# A minibinder against a Saprospiraceae KTSC domain-containing protein

The starting design, an 83-residue minibinder, held a KTSC domain-containing protein from Saprospiraceae mainly through one helix and one strand.

Target: MRLLGTVPHQNALISVFKSNNKISIKIEVGPFEQHYKFLETEHLYDFESVKRFIDEEFISHSYAVFDQMNLKYQSICEQL

Starting design: SDERIKREFRELIEVSQDDYDFFAAMGPDAMITLSFPKLDLSFSMFRRRDGDRPLVVFRLTLGDRIWELTRAEDGSSRFARVQ

Here is the predicted structure of the unmutated complex.
């Protein structure tokens, strides 16, 4: 797996990797990680095309997922 | 209890569905994983096929315990502890 590049954004570190024909995007915010793995396409195949895809809308959706999981994790952990 | 975990997990999926659908548009082999390493907790969304039947799988992992909520195209769903 090869690191194609990083995209700094506020309090997030975004890393883009490639292995064979798969792209991985890792977003790190404090103690939390998100991983997005998919097959490369004609539109998402290198660092610049993926960087263009990782726009403010993408990052906003990423934070929304973090927020929803954070809201629920306390309740989930209490069941354990 | 598993029933309360099922309810909380289903609610998380429902309020996050549009965000997950946005990311899943990356392709049929897309996998999204949210990890809380210090809690040994993760949450994943990916697609699976059961024969020709496409399924969306939401997986909650906590330590060595794994729950899955599987959803078919017709809207039917199944929740189970798989480990």
């Amino acid at each position: 797996m090869r690191l194609l590049g990083t995209v700094p954004h506020q309090n997030a570190l975004i890393s883009v990797f490639k292995s064979n024909n798969k792209i991985s995007i890792k977003i790190e915010v404090g103690p939390f990680e998100q991983h997005y793995k998919f097959l490369e396409t004609e539109h998402l195949y290198d660092f610049e095309s993926v960087k263009r895809f990782i726009d403010e809308e993408f990052i906003s959706h990423s934070y929304a997922v973090f927020d929803q999981m954070n809201l629920k994790y306390q309740s989930i952990c209490e069941q354990l | 209890s598993d029933e309360r975990i099922k309810r909380e997990f289903r609610e998380l999926i429902e309020v996050s569905q549009d965000d997950y659908d946005f990311f899943a548009a990356m392709g049929p082999d897309a996998m999204i994983t949210l990890s809380f390493p210090k809690l040994d907790l993760s949450f994943s969304m990916f697609r699976r096929r059961d024969g020709d039947r496409p399924l969306v799988v939401f997986r909650l992992t906590l330590g060595d315990r794994i729950w899955e909520l599987t959803r078919a195209e017709d809207g039917s769903s199944r929740f189970a502890r798989v480990q």

All structures and outcomes described here were computed, and none was measured.

The binder's first strand extended the target's sheet, with M31, T33 and S35 making backbone hydrogen bonds to target K37, H35 and E33. Its first helix ran along the target's helical face, from salt bridges with target K72 to nonpolar contacts around target F58. Each mutant was made from, and compared with, the best design so far, called the parent.

## F23S

Binder F23, in the first helix, only grazed target Y36. With serine there, the mutant ranked far lower and could not be placed confidently on the target. So light a contact hardly explains this; the ring may have supported the binder's own fold.

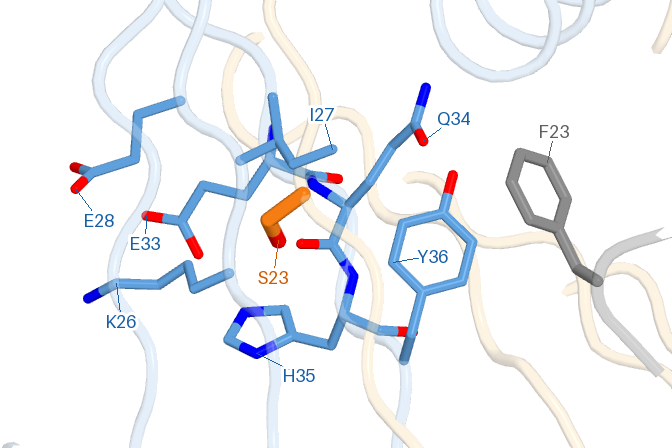
F23S laid onto the parent's pose near target Y36, with the old side chain gray, the new one orange and target residues blue. Only one of the repeated predictions is pictured each time, with dashes for its possible hydrogen bonds; the text follows the consensus of the predictions, so the two can differ.

## M31P

Binder M31 paired its backbone with target K37. The proline mutant was predicted to bind far worse, with no reliable pose. Proline lacks an amide hydrogen and restricts the backbone, so it probably suited this strand poorly.

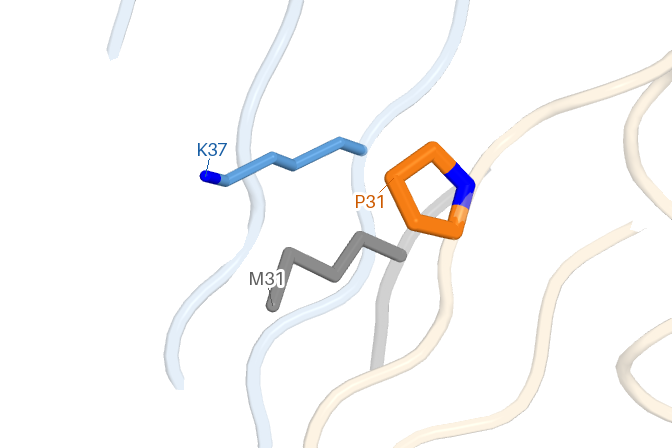
M31P beside target K37.

## S16H+L34P+L39E

Binder S16 had no steady target contact, L34 lay against target Q34, V65 and M69, and binder L39 reached target Y73 from a loop. The mutant ranked far lower, its placement uncertain. Proline in the pairing strand was a plausible cause, though its effect was not isolated.

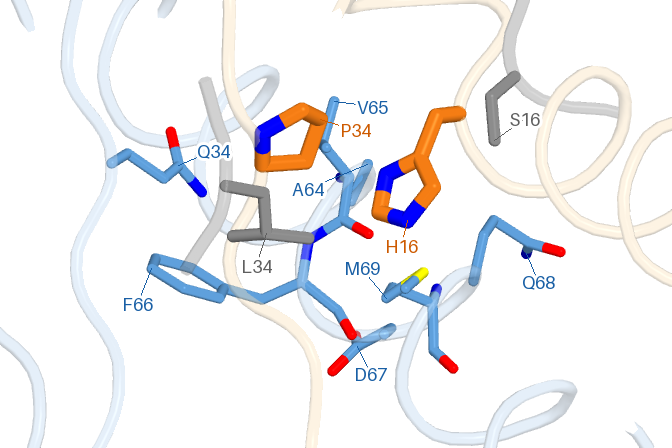
L34P and S16H laid onto the parent's pose, near target Q34, V65, Q68 and M69.

## L12S

Binder L12, in the first helix, brushed target Q68 and K72. Serine left the design ranked far lower and without a dependable pose. The leucine may have helped seat the helix against the rest of the binder.

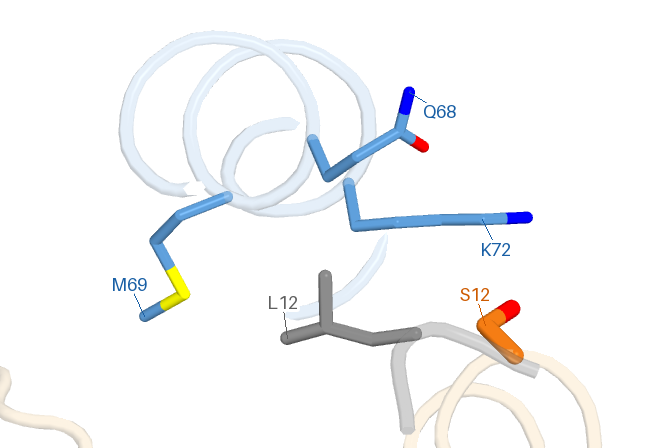
L12S laid onto the parent's pose, near target Q68, M69 and K72.

## F23Y+L34E+R65Q

Binder F23 and R65 lightly touched target Y36 and L80, respectively, while L34 rested on target Q34, V65 and M69. Predicted binding was far worse, and no convincing complex emerged. Burying a charge at position 34 was a likely cost, although the other replacements may have contributed.

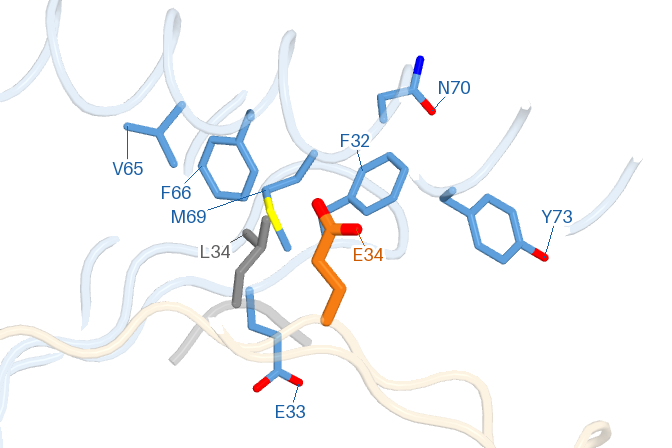
L34E among target F32, V65, M69 and Y73.

## D18P+F22L+F36V

In the binder's helix, D18 had no steady partner and F22 met target E57, F58 and H61. On its strand, F36 touched target F32 and Y73. This mutant ranked higher and became the parent.

P18 now lay against target V65, L22 against Y36 and F58, and V36 against P31, F32 and Y73. Binder D19 and the L34 backbone gained hydrogen bonds to target Y36 and Y73, respectively, while binder M26 lost target F53 and F58. The interface seemed to have resettled, but no single replacement could be credited.

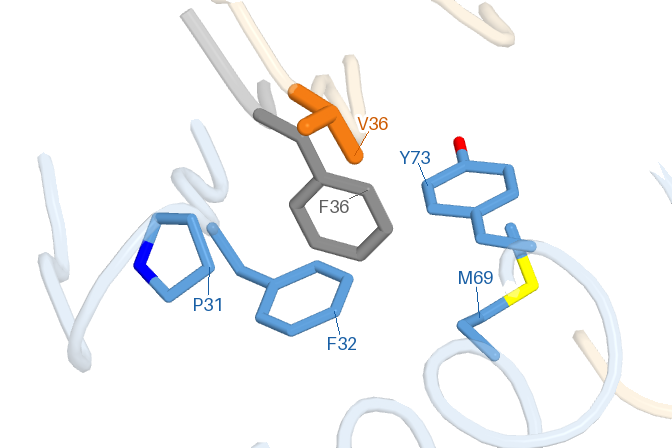
F36V with target P31, F32, M69 and Y73.

## A30G

Binder A30, in the loop before the pairing strand, made only glancing contact with target K37 and F38. The glycine mutant ranked far lower and had no trustworthy pose. Added flexibility may have unsettled the strand in this parent.

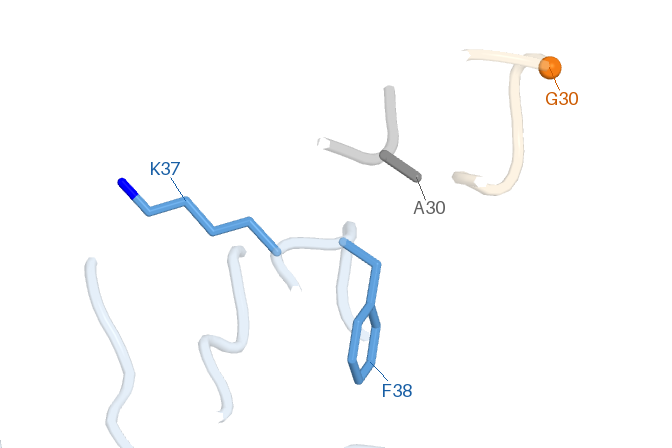
A30G laid onto the parent's pose beside target K37 and F38.

## D19L

Binder D19, in the helix, hydrogen-bonded to target Y36 and touched V65. The leucine mutant was predicted to bind better and was carried forward. L19 packed against both residues, suggesting that this site preferred nonpolar surface to a carboxylate, which is costly to remove from water.

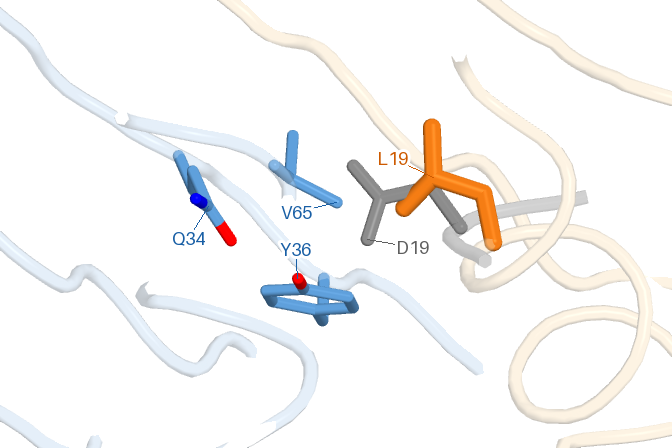
D19L with target Q34, Y36 and V65.

## E11L

Binder E11, also in the helix, formed a salt bridge with target K72. Leucine left the ranking about level, and the parent stayed. L11 still lay against K72, so the charge pair apparently added little.

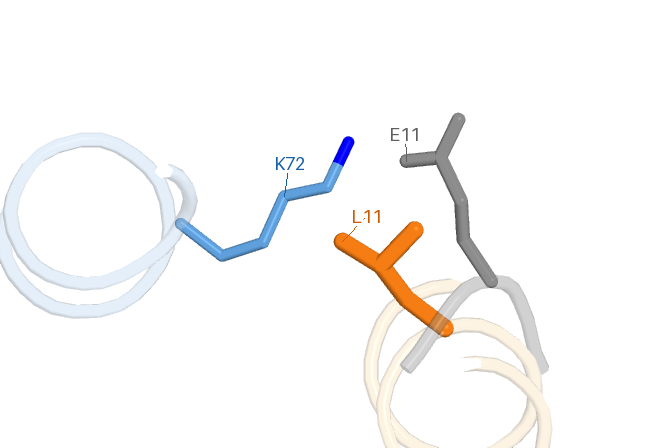
E11L beside target K72.

## P18Q+M31L+L41I

Binder P18 and L41 skimmed target H61 and I76, respectively, and M31 paired with target K37. Predicted binding hardly changed, and the replacements were not kept. Q18 grazed target A64, I41 met Y73, and L31 kept the backbone bond while also packing against K37. Neither proline at 18 nor methionine at 31 seemed essential.

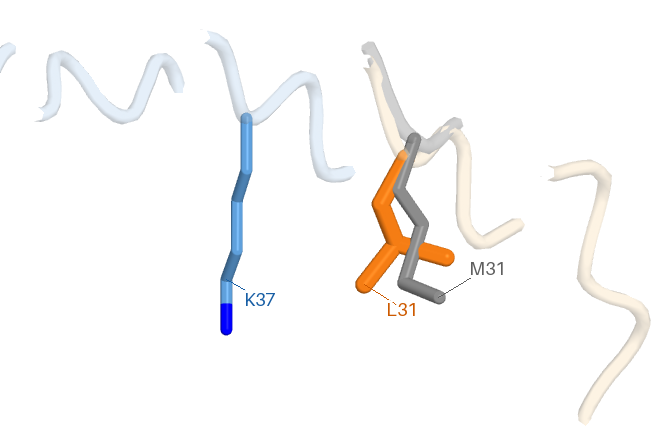
M31L beside target K37.

## I32H+T33E+L41F

On the binder's strands, I32 rested on target Y36, T33 paired with H35, and L41 brushed I76. The mutant ranked alongside the parent, which was retained. H32 hydrogen-bonded to target Q34 and Y36, binder E33 preserved the pairing, and F41 reached target M69 and Y73. Losses elsewhere, including binder L19's contact with target V65, may have offset these gains.

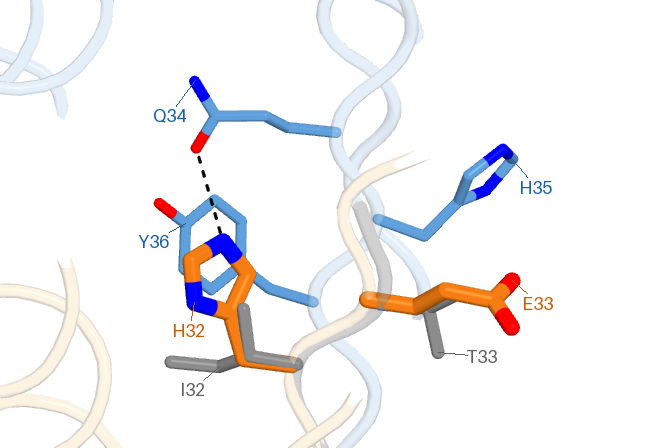
I32H and T33E opposite target Q34, H35 and Y36.

## M26Q+M31P+T33W

Binder M26 sat against target Y36 and F38, while M31 and T33 paired with target K37 and H35. The combination ranked far lower. Q26 shifted to target L44 and F53, and binder D29 lost target L39, although P31 and W33 both kept backbone bonds. Proline at 31 had already been damaging alone, and leaving the aromatic patch may have added to the cost.

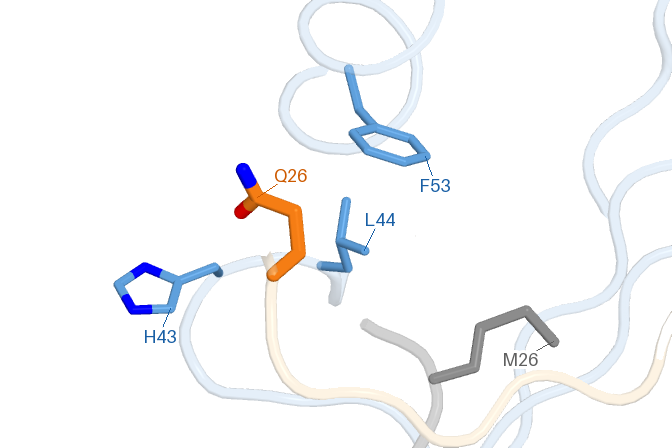
M26Q near target H43, L44 and F53, with the parent laid onto the mutant's pose.

## E8L

Binder E8, early in the helix, hydrogen-bonded to target S75 and touched Q79. With leucine, the design was predicted to bind far better and became the parent. L8 packed against target I76 and Q79, while binder E11 traded its salt bridge with target K72 for a hydrogen bond to S75. Covering the nonpolar I76 probably explained much of the gain.

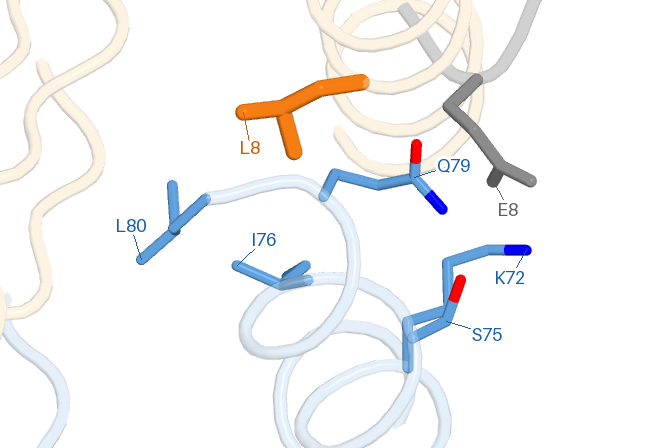
E8L with target S75, I76 and Q79.

## E11T+E14N+L22S

Along the binder's helix, E11 bonded to target S75, E14 formed a salt bridge with K72, and L22 touched Y36, F53 and F58. The ranking barely moved, and the parent stood. T11 met target K72, N14 had no steady partner, and S22 kept only F58. Binder M26 picked up target F53, perhaps compensating for the smaller side chain.

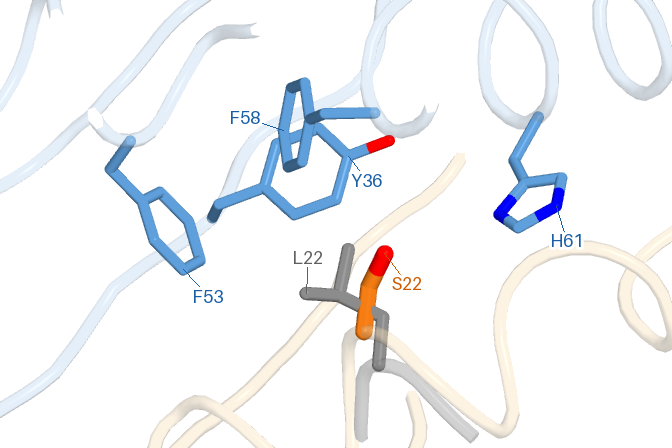
L22S with target Y36, F53, F58 and H61.

## R4L+M31Q+P37N

Binder R4 grazed target E78 and Q79, M31 paired with K37, and P37, in a loop, lay against target E33. This mutant was predicted to bind far worse. L4 touched target Q79, Q31 kept the pairing, and N37 hydrogen-bonded to target P31 and E33. Binder L8, E11 and L22 lost contacts with target Q79, S75 and Y36, respectively, but the contacts did not clearly explain so large a drop.

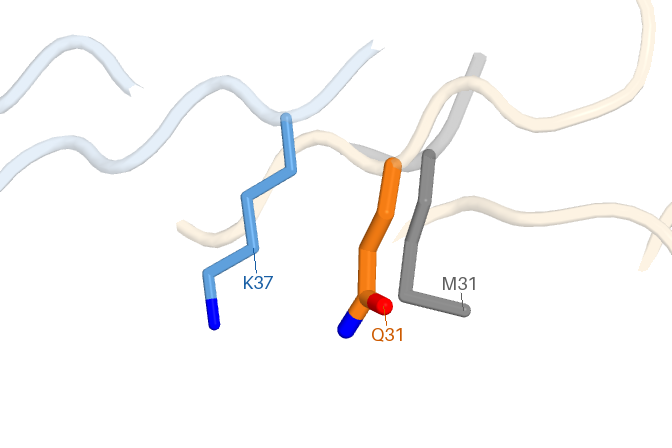
M31Q beside target K37.

## A30G+V36F+A80R

Binder A30 brushed target K37 and F38, V36 touched F32, and A80, on the fifth strand, had no steady contact. The mutant ranked about the same and was not adopted. F36 spread across target F32, M69, Y73 and I76, while G30 and R80 gained no contacts. Glycine's earlier penalty did not recur, perhaps because L8 or the larger ring compensated.

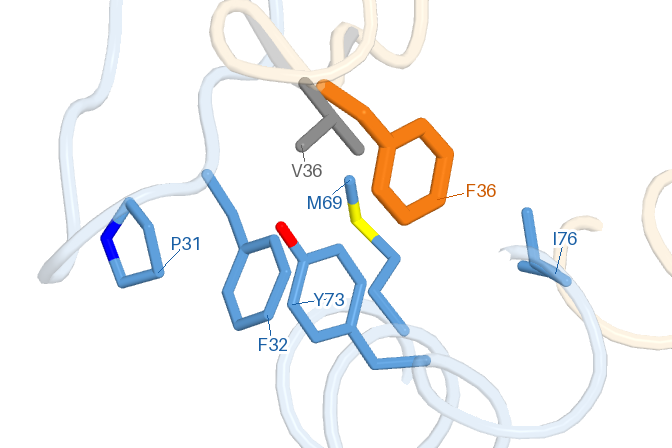
V36F with target F32, M69, Y73 and I76.

## L8A

Binder L8 lay against target I76 and Q79. Alanine ranked lower, so leucine stayed. A8 touched target Q79 and L80 but not I76, supporting the idea that this position needed nonpolar bulk as well as the removal of a charge.

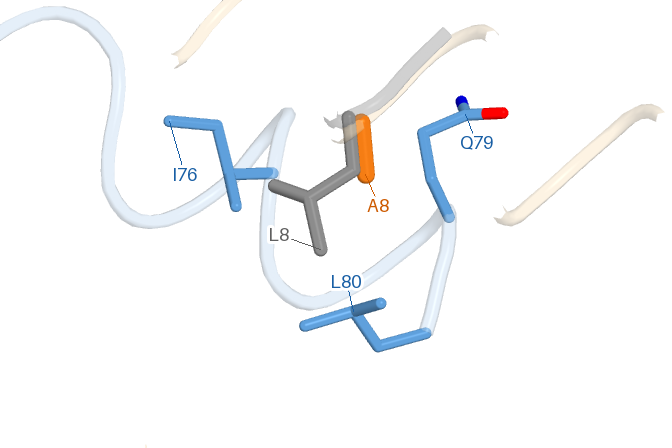
L8A with target I76, Q79 and L80.

## E11N

Binder E11 hydrogen-bonded to target S75. Asparagine made little difference to predicted binding and was not kept. N11 bonded to target S75 and Q79 and touched K72, another sign of a permissive position.

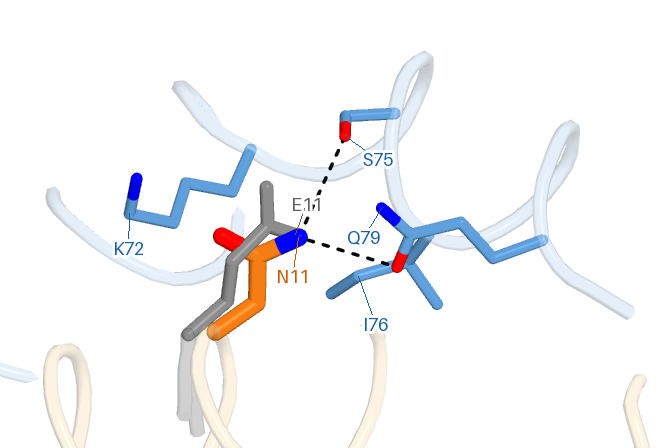
E11N with target K72, S75 and Q79.

## What the predictions favored

The highest-ranked design carried E8L+D18P+D19L+F22L+F36V. It had a confidently modelled interface and was predicted to bind far better than the start.

Final design: SDERIKRLFRELIEVSQPLYDLFAAMGPDAMITLSVPKLDLSFSMFRRRDGDRPLVVFRLTLGDRIWELTRAEDGSSRFARVQ

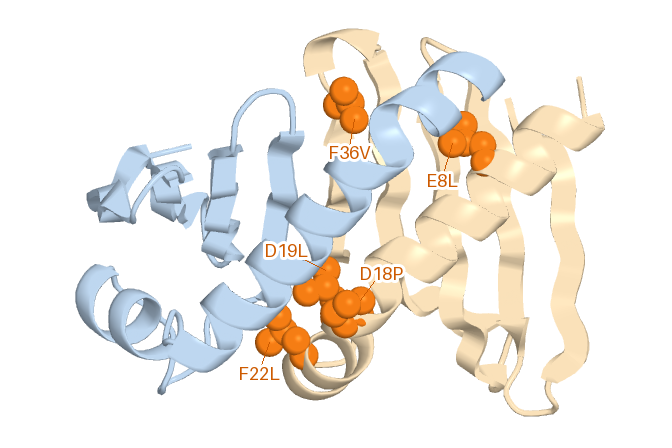
The final complex, with the target pale blue, the binder pale orange and side chains that differ from the start as orange spheres.

The predictions favored a binder that paired a strand with target E33, H35 and K37 and laid nonpolar side chains along the neighboring helical face. The clearest preferences were for leucine at binder position 8, against target I76, and at 19, against target Y36 and V65. Binder M26 and L34 covered further nonpolar patches, and polar residues there appeared only in combinations that ranked far lower. P18, L22 and V36 helped as a group, yet each could be replaced in some combination, and position 11 accepted charged, polar and nonpolar side chains.

The predictions disfavored proline in the pairing strand, serine in place of binder L12 or F23 and, in one background, glycine at 30. Extra hydrogen bonds did not reliably raise the ranking, whereas a well-placed leucine could outrank a hydrogen-bonding carboxylate.